A leucine on one helix of the target, a DUF4258 domain-containing protein from Polaribacter, stood out in the binding site, where the starting design gathered small and branched hydrophobic side chains around it. That design was a 90-residue minibinder of three helices. All structures and changes in binding described here were predicted by computation, and none was observed experimentally.

Target sequence: MLIKRIGYYLVGLSIGSVAVYFFWQKKDASFDYGMDARTLKTIRIRKRLFSEEAKIAMEKYNIDTLKISTILYTGDVDFGKGNPRQKPCAEYYVTGKKELENVNLIIKRCDSTATIEKVIVD

Starting design: SPEEEEFVISMADLAKEALKELIKEAEKALANPSPESERELNIIEIIVGIIDAALVAFALYAIEKGSEKLKEKIEEAAKELQRATMLLNQ

Folding the sequences together gives this model.
Amino acid sequence: MLIKRIGYYLVGLSIGSVAVYFFWQKKDASFDYGMDARTLKTIRIRKRLFSEEAKIAMEKYNIDTLKISTILYTGDVDFGKGNPRQKPCAEYYVTGKKELENVNLIIKRCDSTATIEKVIVD
Amino acid sequence: SPEEEEFVISMADLAKEALKELIKEAEKALANPSPESERELNIIEIIVGIIDAALVAFALYAIEKGSEKLKEKIEEAAKELQRATMLLNQ
């Protein structure tokens, strides 16, 4: 059991190291200074929850959690939509890019959680 | 490069197998709640998050290279990732 746990750590670290290496090669070392990138980071670091409506849409349109993650890493935040100043939880409208440009997310970001409330496919 | 692509394919397959094992460990921890089990689940969640980020990078690479073989491997891992994500965030 302990040796298995150590093995999972090593696999995870190996995969993470490879991912960082590829990101470093493909992306410049630019910081997340844009409001879009900063907002998406605050969403990504939180515990990710899915509403029942979001799960239904994901199943209907074949949108898996990896596609959601891809949008959260590469997407655009439309600050003209949603309620980014809403309290206690902000609401953001996020649009995918390229192959996911027709996929939009409504995300409720609270203090410790980020809930994918709706998945809208155009 | 063909060598680079085959390496990433191997990593995507490794991610899939790791997620299967992490799901098994998470299910065991959820079945026997304790302070130790909770710490285990937190560690598993962190590792799943790292694998999630890695698979995003691999997906972007697969799109750039137009590699159908890599896309298929990523789809297999994405099924396990979704199972892990939904299990941990219930």
């Amino acid at each position: 059991m302990l040796i298995k746990r150590i093995g999972y750590y090593l696999v995870g670290l190996s995969i993470g190291s490879v991912a960082v290496y590829f990101f470093w090669q493909k992306k410049d070392a630019s910081f997340d200074y844009g409001m879009d990138a900063r907002t998406l980071k605050t969403i990504r670091i939180r515990k990710r929850l899915f509403s029942e409506e979001a799960k239904i849409a994901m199943e209907k349109y074949n949108i898996d959690t990896l596609k959601i993650s891809t949008i959260l890493y590469t997407g655009d935040v439309d600050f003209g939509k949603g309620n980014p100043r809403q309290k206690p939880c902000a609401e953001y409208y996020v649009t995918g890019k390229k192959e996911l440009e027709n996929v939009n997310l409504i995300i409720k970001r609270c203090d410790s959680t980020a809930t994918i409330e709706k998945v809208i496919v155009d | 490069s063909p060598e680079e692509e085959e390496f990433v394919i191997s990593m995507a397959d490794l991610a899939k197998e790791a997620l299967k094992e992490l799901i098994k460990e998470a299910e065991k921890a959820l079945a026997n709640p304790s302070p130790e089990s909770e710490r285990e689940l937190n560690i598993i969640e962190i590792i799943v998050g790292i694998i999630d980020a890695a698979l995003v990078a691999f997906a972007l690479y697969a799109i750039e290279k137009g590699s159908e073989k890599l896309k298929e491997k990523i789809e297999e891992a994405a099924k396990e990732l979704q199972r892990a994500t939904m299990l941990l965030n219930q």

The binder's first two helices covered a largely hydrophobic target helix running from Arg5 to Phe23. Its second and third helices met another, which carried that leucine, Leu66, and Tyr73, along with a strand spanning Lys47 to Phe50. Each round was compared with the parent sequence, meaning the best design up to that point.

In the first round, E4K+V56M gave a far poorer predicted binder. In the parent, Glu4 lay against the target's Phe22, and Val56 nestled among its Ser69, Thr70 and Tyr73. The variant could not be placed on the target with confidence, so its contacts were unknown. A longer methionine may have crowded the valine's site, but the charge reversal at position 4 could also have been responsible.

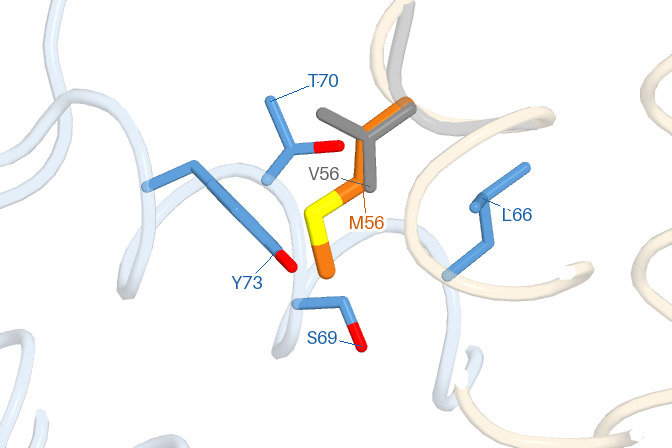
V56M overlaid on the parent's pose near the target's Leu66, Ser69, Thr70 and Tyr73, with the old side chain gray, the new one orange and target residues blue. In every panel, a dashed line is a polar contact in that particular model; only those that persist from model to model count as bonds in the text.

E21N+E40Y was also a much poorer predicted binder, with no reliable pose. Glu21 had rested on the target's Tyr8, and Glu40 had formed a salt bridge with its Arg5. Both replacements removed a negative charge near a basic stretch of the target, which plausibly mattered, although their effects could not be separated.

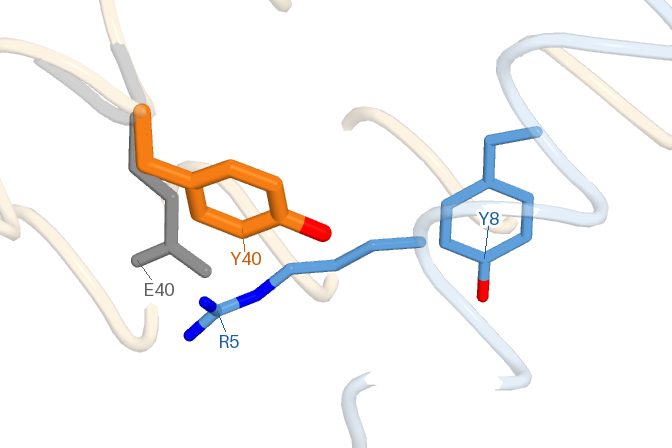
E40Y overlaid on the parent's pose, with the target's Arg5 and Tyr8.

With L22P+A53V, the design became a far poorer predicted binder and lost its defined placement. Leu22 had packed against the target's Tyr8, and Ala53 against its Tyr73. Proline tends to disrupt a helix, and valine needs more room than alanine, so either change might have sufficed.

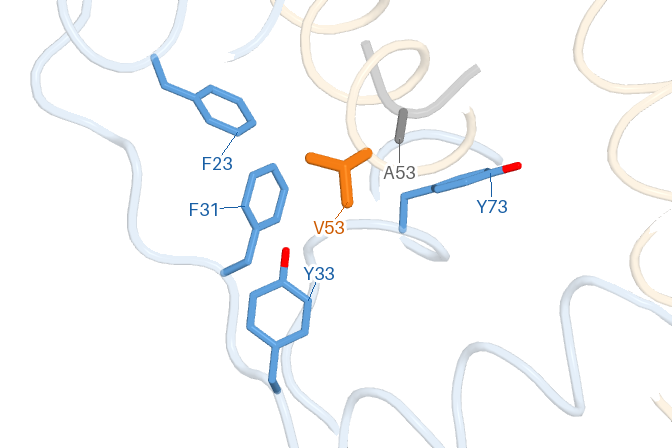
A53V among the target's Phe23, Phe31, Tyr33 and Tyr73.

The single change I63E produced a much poorer predicted binder, whose position remained uncertain. Ile63, on the second helix, had only grazed the target's Glu99. Bringing like charges together may have hurt, as may the loss of a hydrophobic side chain from the helix.

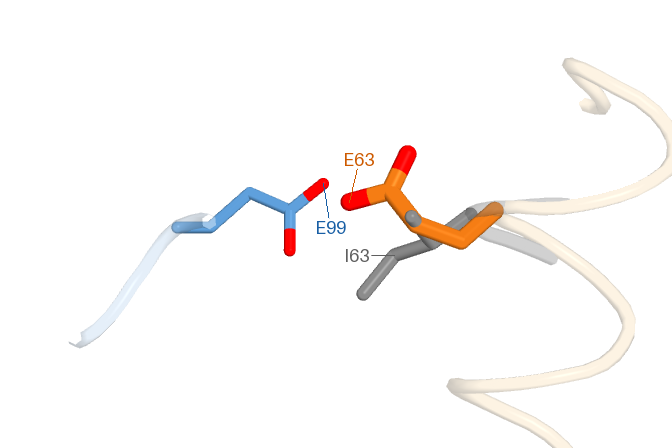
I63E overlaid on the parent's pose beside the target's Glu99.

E64W likewise made a far poorer predicted binder. Glu64 had paired with the target's Lys26, and no convincing complex emerged with tryptophan in its place. A bulky neutral ring cannot form that salt bridge, which offered a likely explanation.

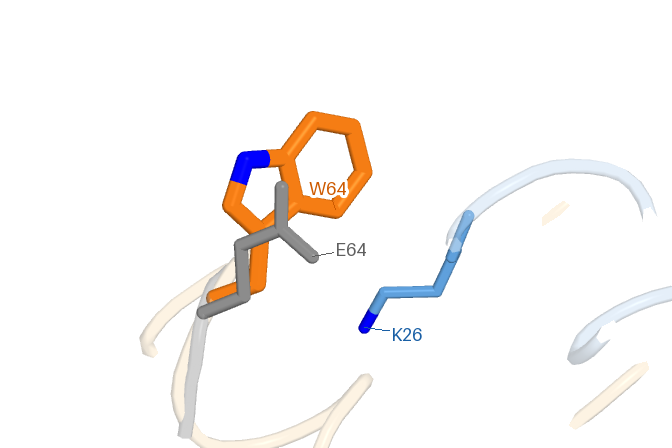
E64W overlaid on the parent's pose beside the target's Lys26.

A much poorer predicted binder resulted from A78M, on the third helix. Ala78 had sat against the target's Leu66, whereas the variant had no dependable pose. Methionine kept the hydrophobic character, so its extra length was the probable difficulty.

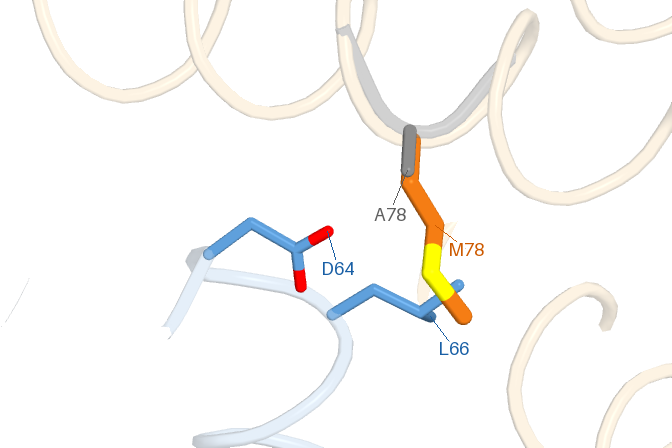
A78M overlaid on the parent's pose, with the target's Asp64 and Leu66.

Q90I, at the binder's C-terminus, was a far poorer predicted binder that could not be positioned reliably. Gln90 had made no consistent contact with the target, so the contacts did not explain this result.

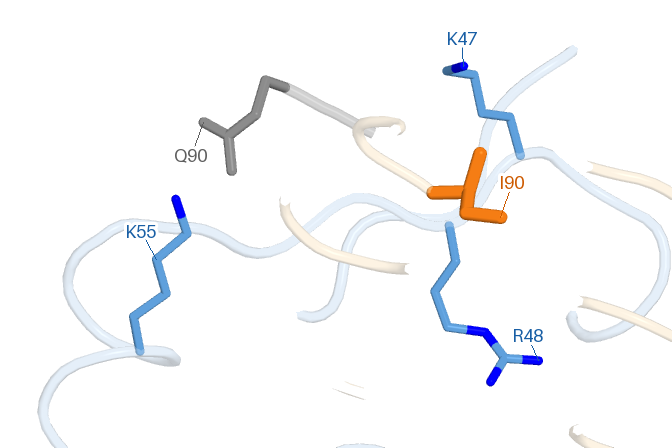
Q90I overlaid on the parent's pose near the target's Lys47, Arg48 and Lys55.

The next round, L55F, yielded a much poorer predicted binder. Leu55 had packed on the target's Leu66 from the second helix, and the phenylalanine variant found no settled arrangement. A broad, rigid ring may have fitted badly where one leucine had met another.

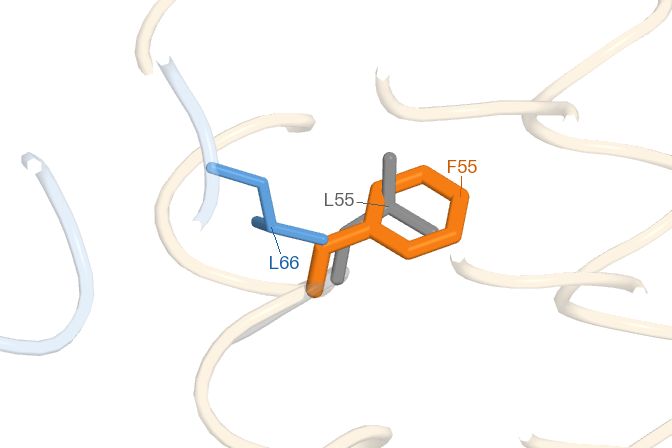
L55F overlaid on the parent's pose against the target's Leu66.

Combining E64L+L81F gave a far poorer predicted binder, again without a trustworthy complex. The first change removed the charge that had paired with the target's Lys26, and the second enlarged a side chain that had touched its Leu66. Each echoed an earlier loss, but neither was tested alone.

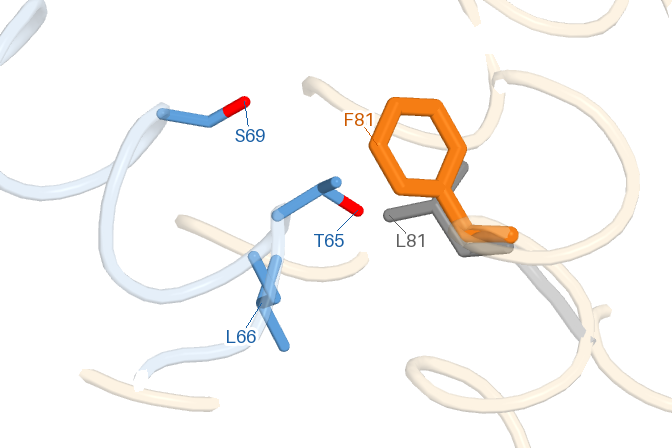
L81F overlaid on the parent's pose, with the target's Thr65, Leu66 and Ser69.

E45A+M86F proved a much poorer predicted binder, and its placement was unresolved. Glu45 had formed a salt bridge with the target's Lys47, while Met86 had lain against its Phe50 and Lys55. The cause could have been the missing charge, the exchange of a flexible side chain for a stiff one, or both.

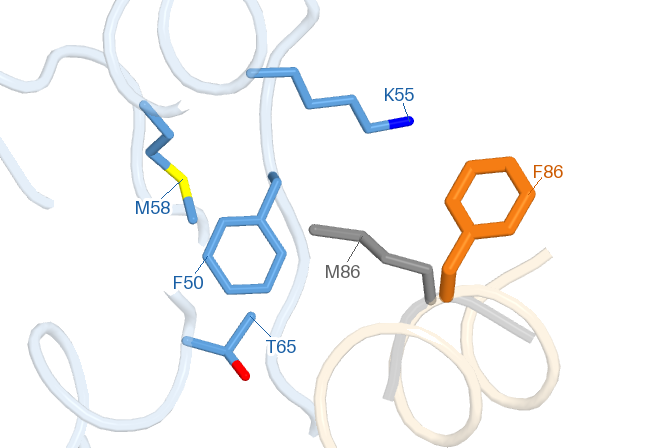
M86F overlaid on the parent's pose among the target's Phe50, Lys55, Met58 and Thr65.

Q90Y left the design a far poorer predicted binder with no clear pose. As with isoleucine, there was no steady contact of Gln90 to lose. Such sensitivity at a free terminus hinted that the parent's modelled binding was fragile, which argued for caution in interpreting the other losses.

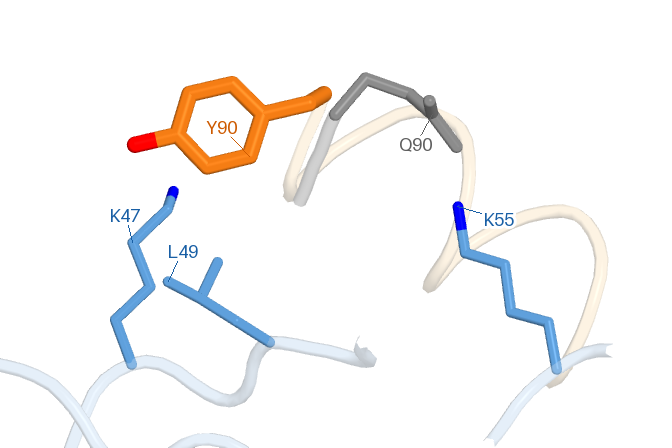
Q90Y overlaid on the parent's pose near the target's Lys47, Leu49 and Lys55.

I63N was a much poorer predicted binder, and it too could not be placed. Because asparagine is neutral, repulsion from the target's Glu99 could not account for both results at this position. Ile63 scarcely reached the target, so its hydrophobic side chain may instead have supported the binder's own fold.

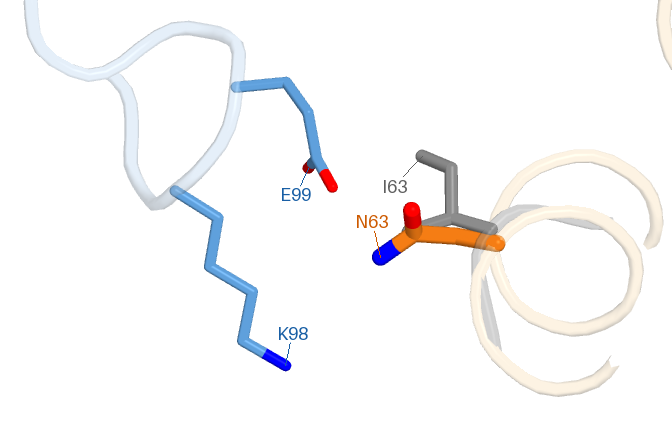
I63N overlaid on the parent's pose near the target's Lys98 and Glu99.

From E40S+E64Y came a far poorer predicted binder of uncertain orientation. The changes removed the glutamates that had paired with the target's Arg5 and Lys26, respectively. Every replacement tried at either position had lost the charge and fared badly, although only Glu64 had been changed in isolation.

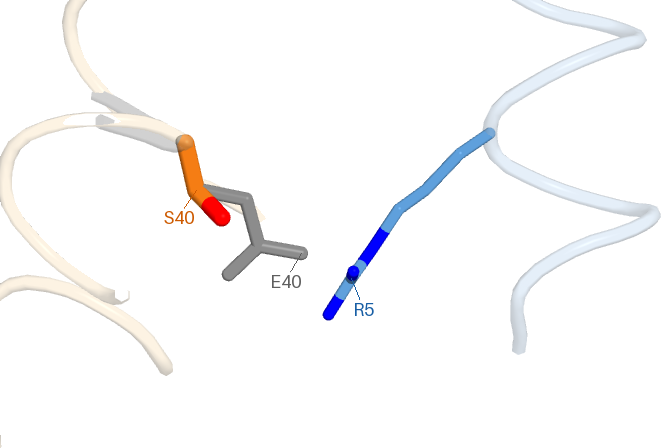
E40S overlaid on the parent's pose beside the target's Arg5.

I50L also gave a much poorer predicted binder, with no secure pose. Ile50 had lightly touched the target's Gly12 and Gly16. Glycines leave a shallow surface on a helix, and moving the side chain's branch point may have spoiled the fit there, though such faint contacts explained little.

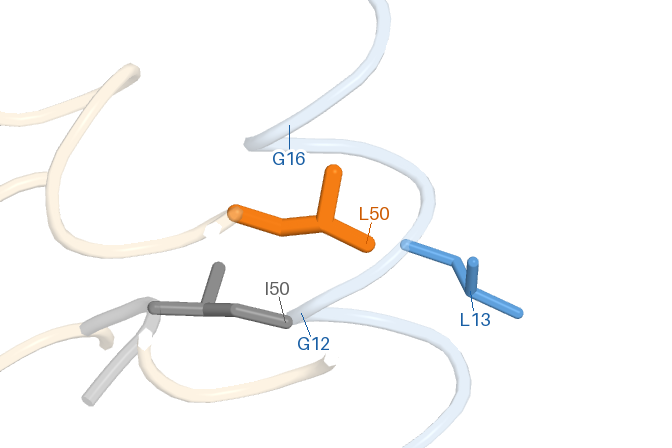
I50L facing the target's Gly12, Leu13 and Gly16.

Q82N made a better predicted binder and became the parent sequence. Like Gln82 before it, Asn82 packed against the target's Asp64 and formed a hydrogen bond to the backbone of its Thr65. The unchanged contacts did not explain the gain. Possibly the side chain, shorter by one methylene, held the same amide in place with less freedom of movement.

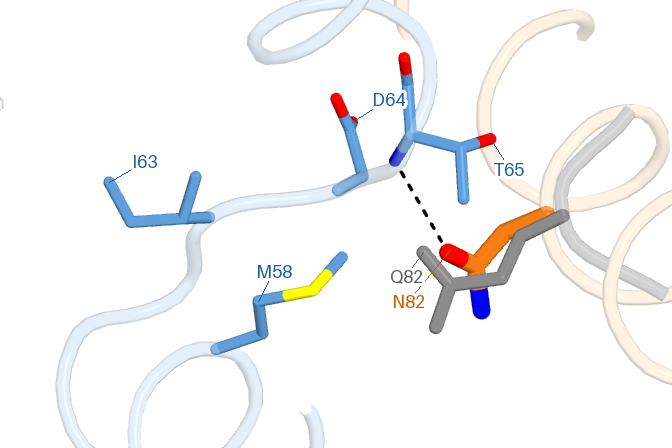
Q82N with the target's Met58, Ile63, Asp64 and Thr65.

Added to this parent, V8A+I74V gave a better predicted binder, and both changes were kept. Val8 had packed on the target's Phe22, whereas Ala8 made no steady contact. Val74, like Ile74, only brushed the target's Leu66. Elsewhere, the binder's Asn89 regained a hydrogen bond to the backbone of the target's Arg48, a contact also present in the starting design. Smaller side chains may have let the helices settle differently, but the gain could not be assigned to either change.

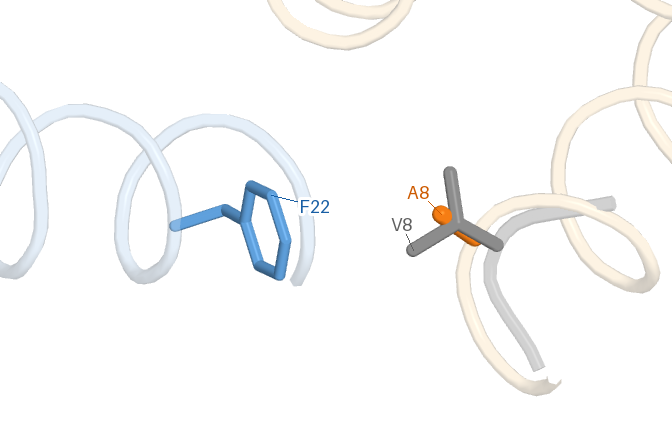
V8A beside the target's Phe22.

The best design overall therefore carried V8A+I74V+Q82N. It was a far better predicted binder than the starting design, and its interface was modelled with confidence.

Final design: SPEEEEFAISMADLAKEALKELIKEAEKALANPSPESERELNIIEIIVGIIDAALVAFALYAIEKGSEKLKEKVEEAAKELNRATMLLNQ

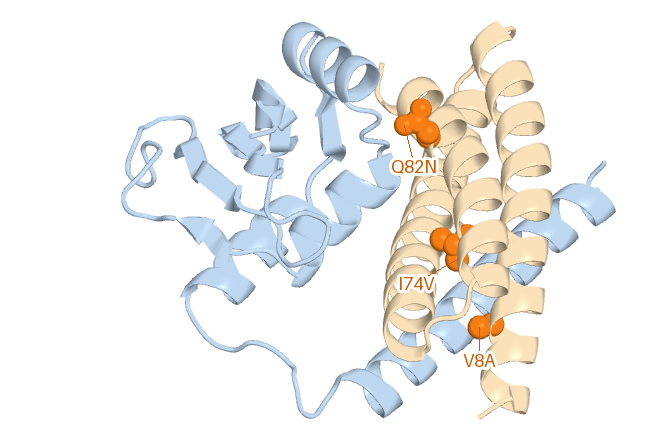
The final complex, with the target pale blue, the binder pale orange and the side chains that differ from the start as orange spheres.

Taken together, the predictions favored close hydrophobic packing by side chains of modest size. The binder's Leu55, Ala78 and Leu81 surrounded the target's Leu66, while Ala53 and Val56 met its Tyr73. Along the target's first helix, the binder's Phe7, Met11, Leu14 and Ala54 covered the patch of Val11, Ile15 and Val18, with Leu22 against Tyr8 and Ile43 and Ile47 against Tyr9. The polar parts of the site suited acidic partners, with the binder's Glu40, Glu45 and Asp52 pairing with the target's Arg5, Lys47 and Arg48, respectively. Short amides at binder positions 82 and 89 supplied hydrogen bonds to the target's backbone.

The predictions disfavored added bulk at positions 55 and 78, polar replacements for Ile63, leucine at position 50 and hydrophobic replacements for Gln90. They also favored retaining Glu64, although its salt bridge was not among the final contacts. Every improvement came from shortening side chains while keeping their chemical character.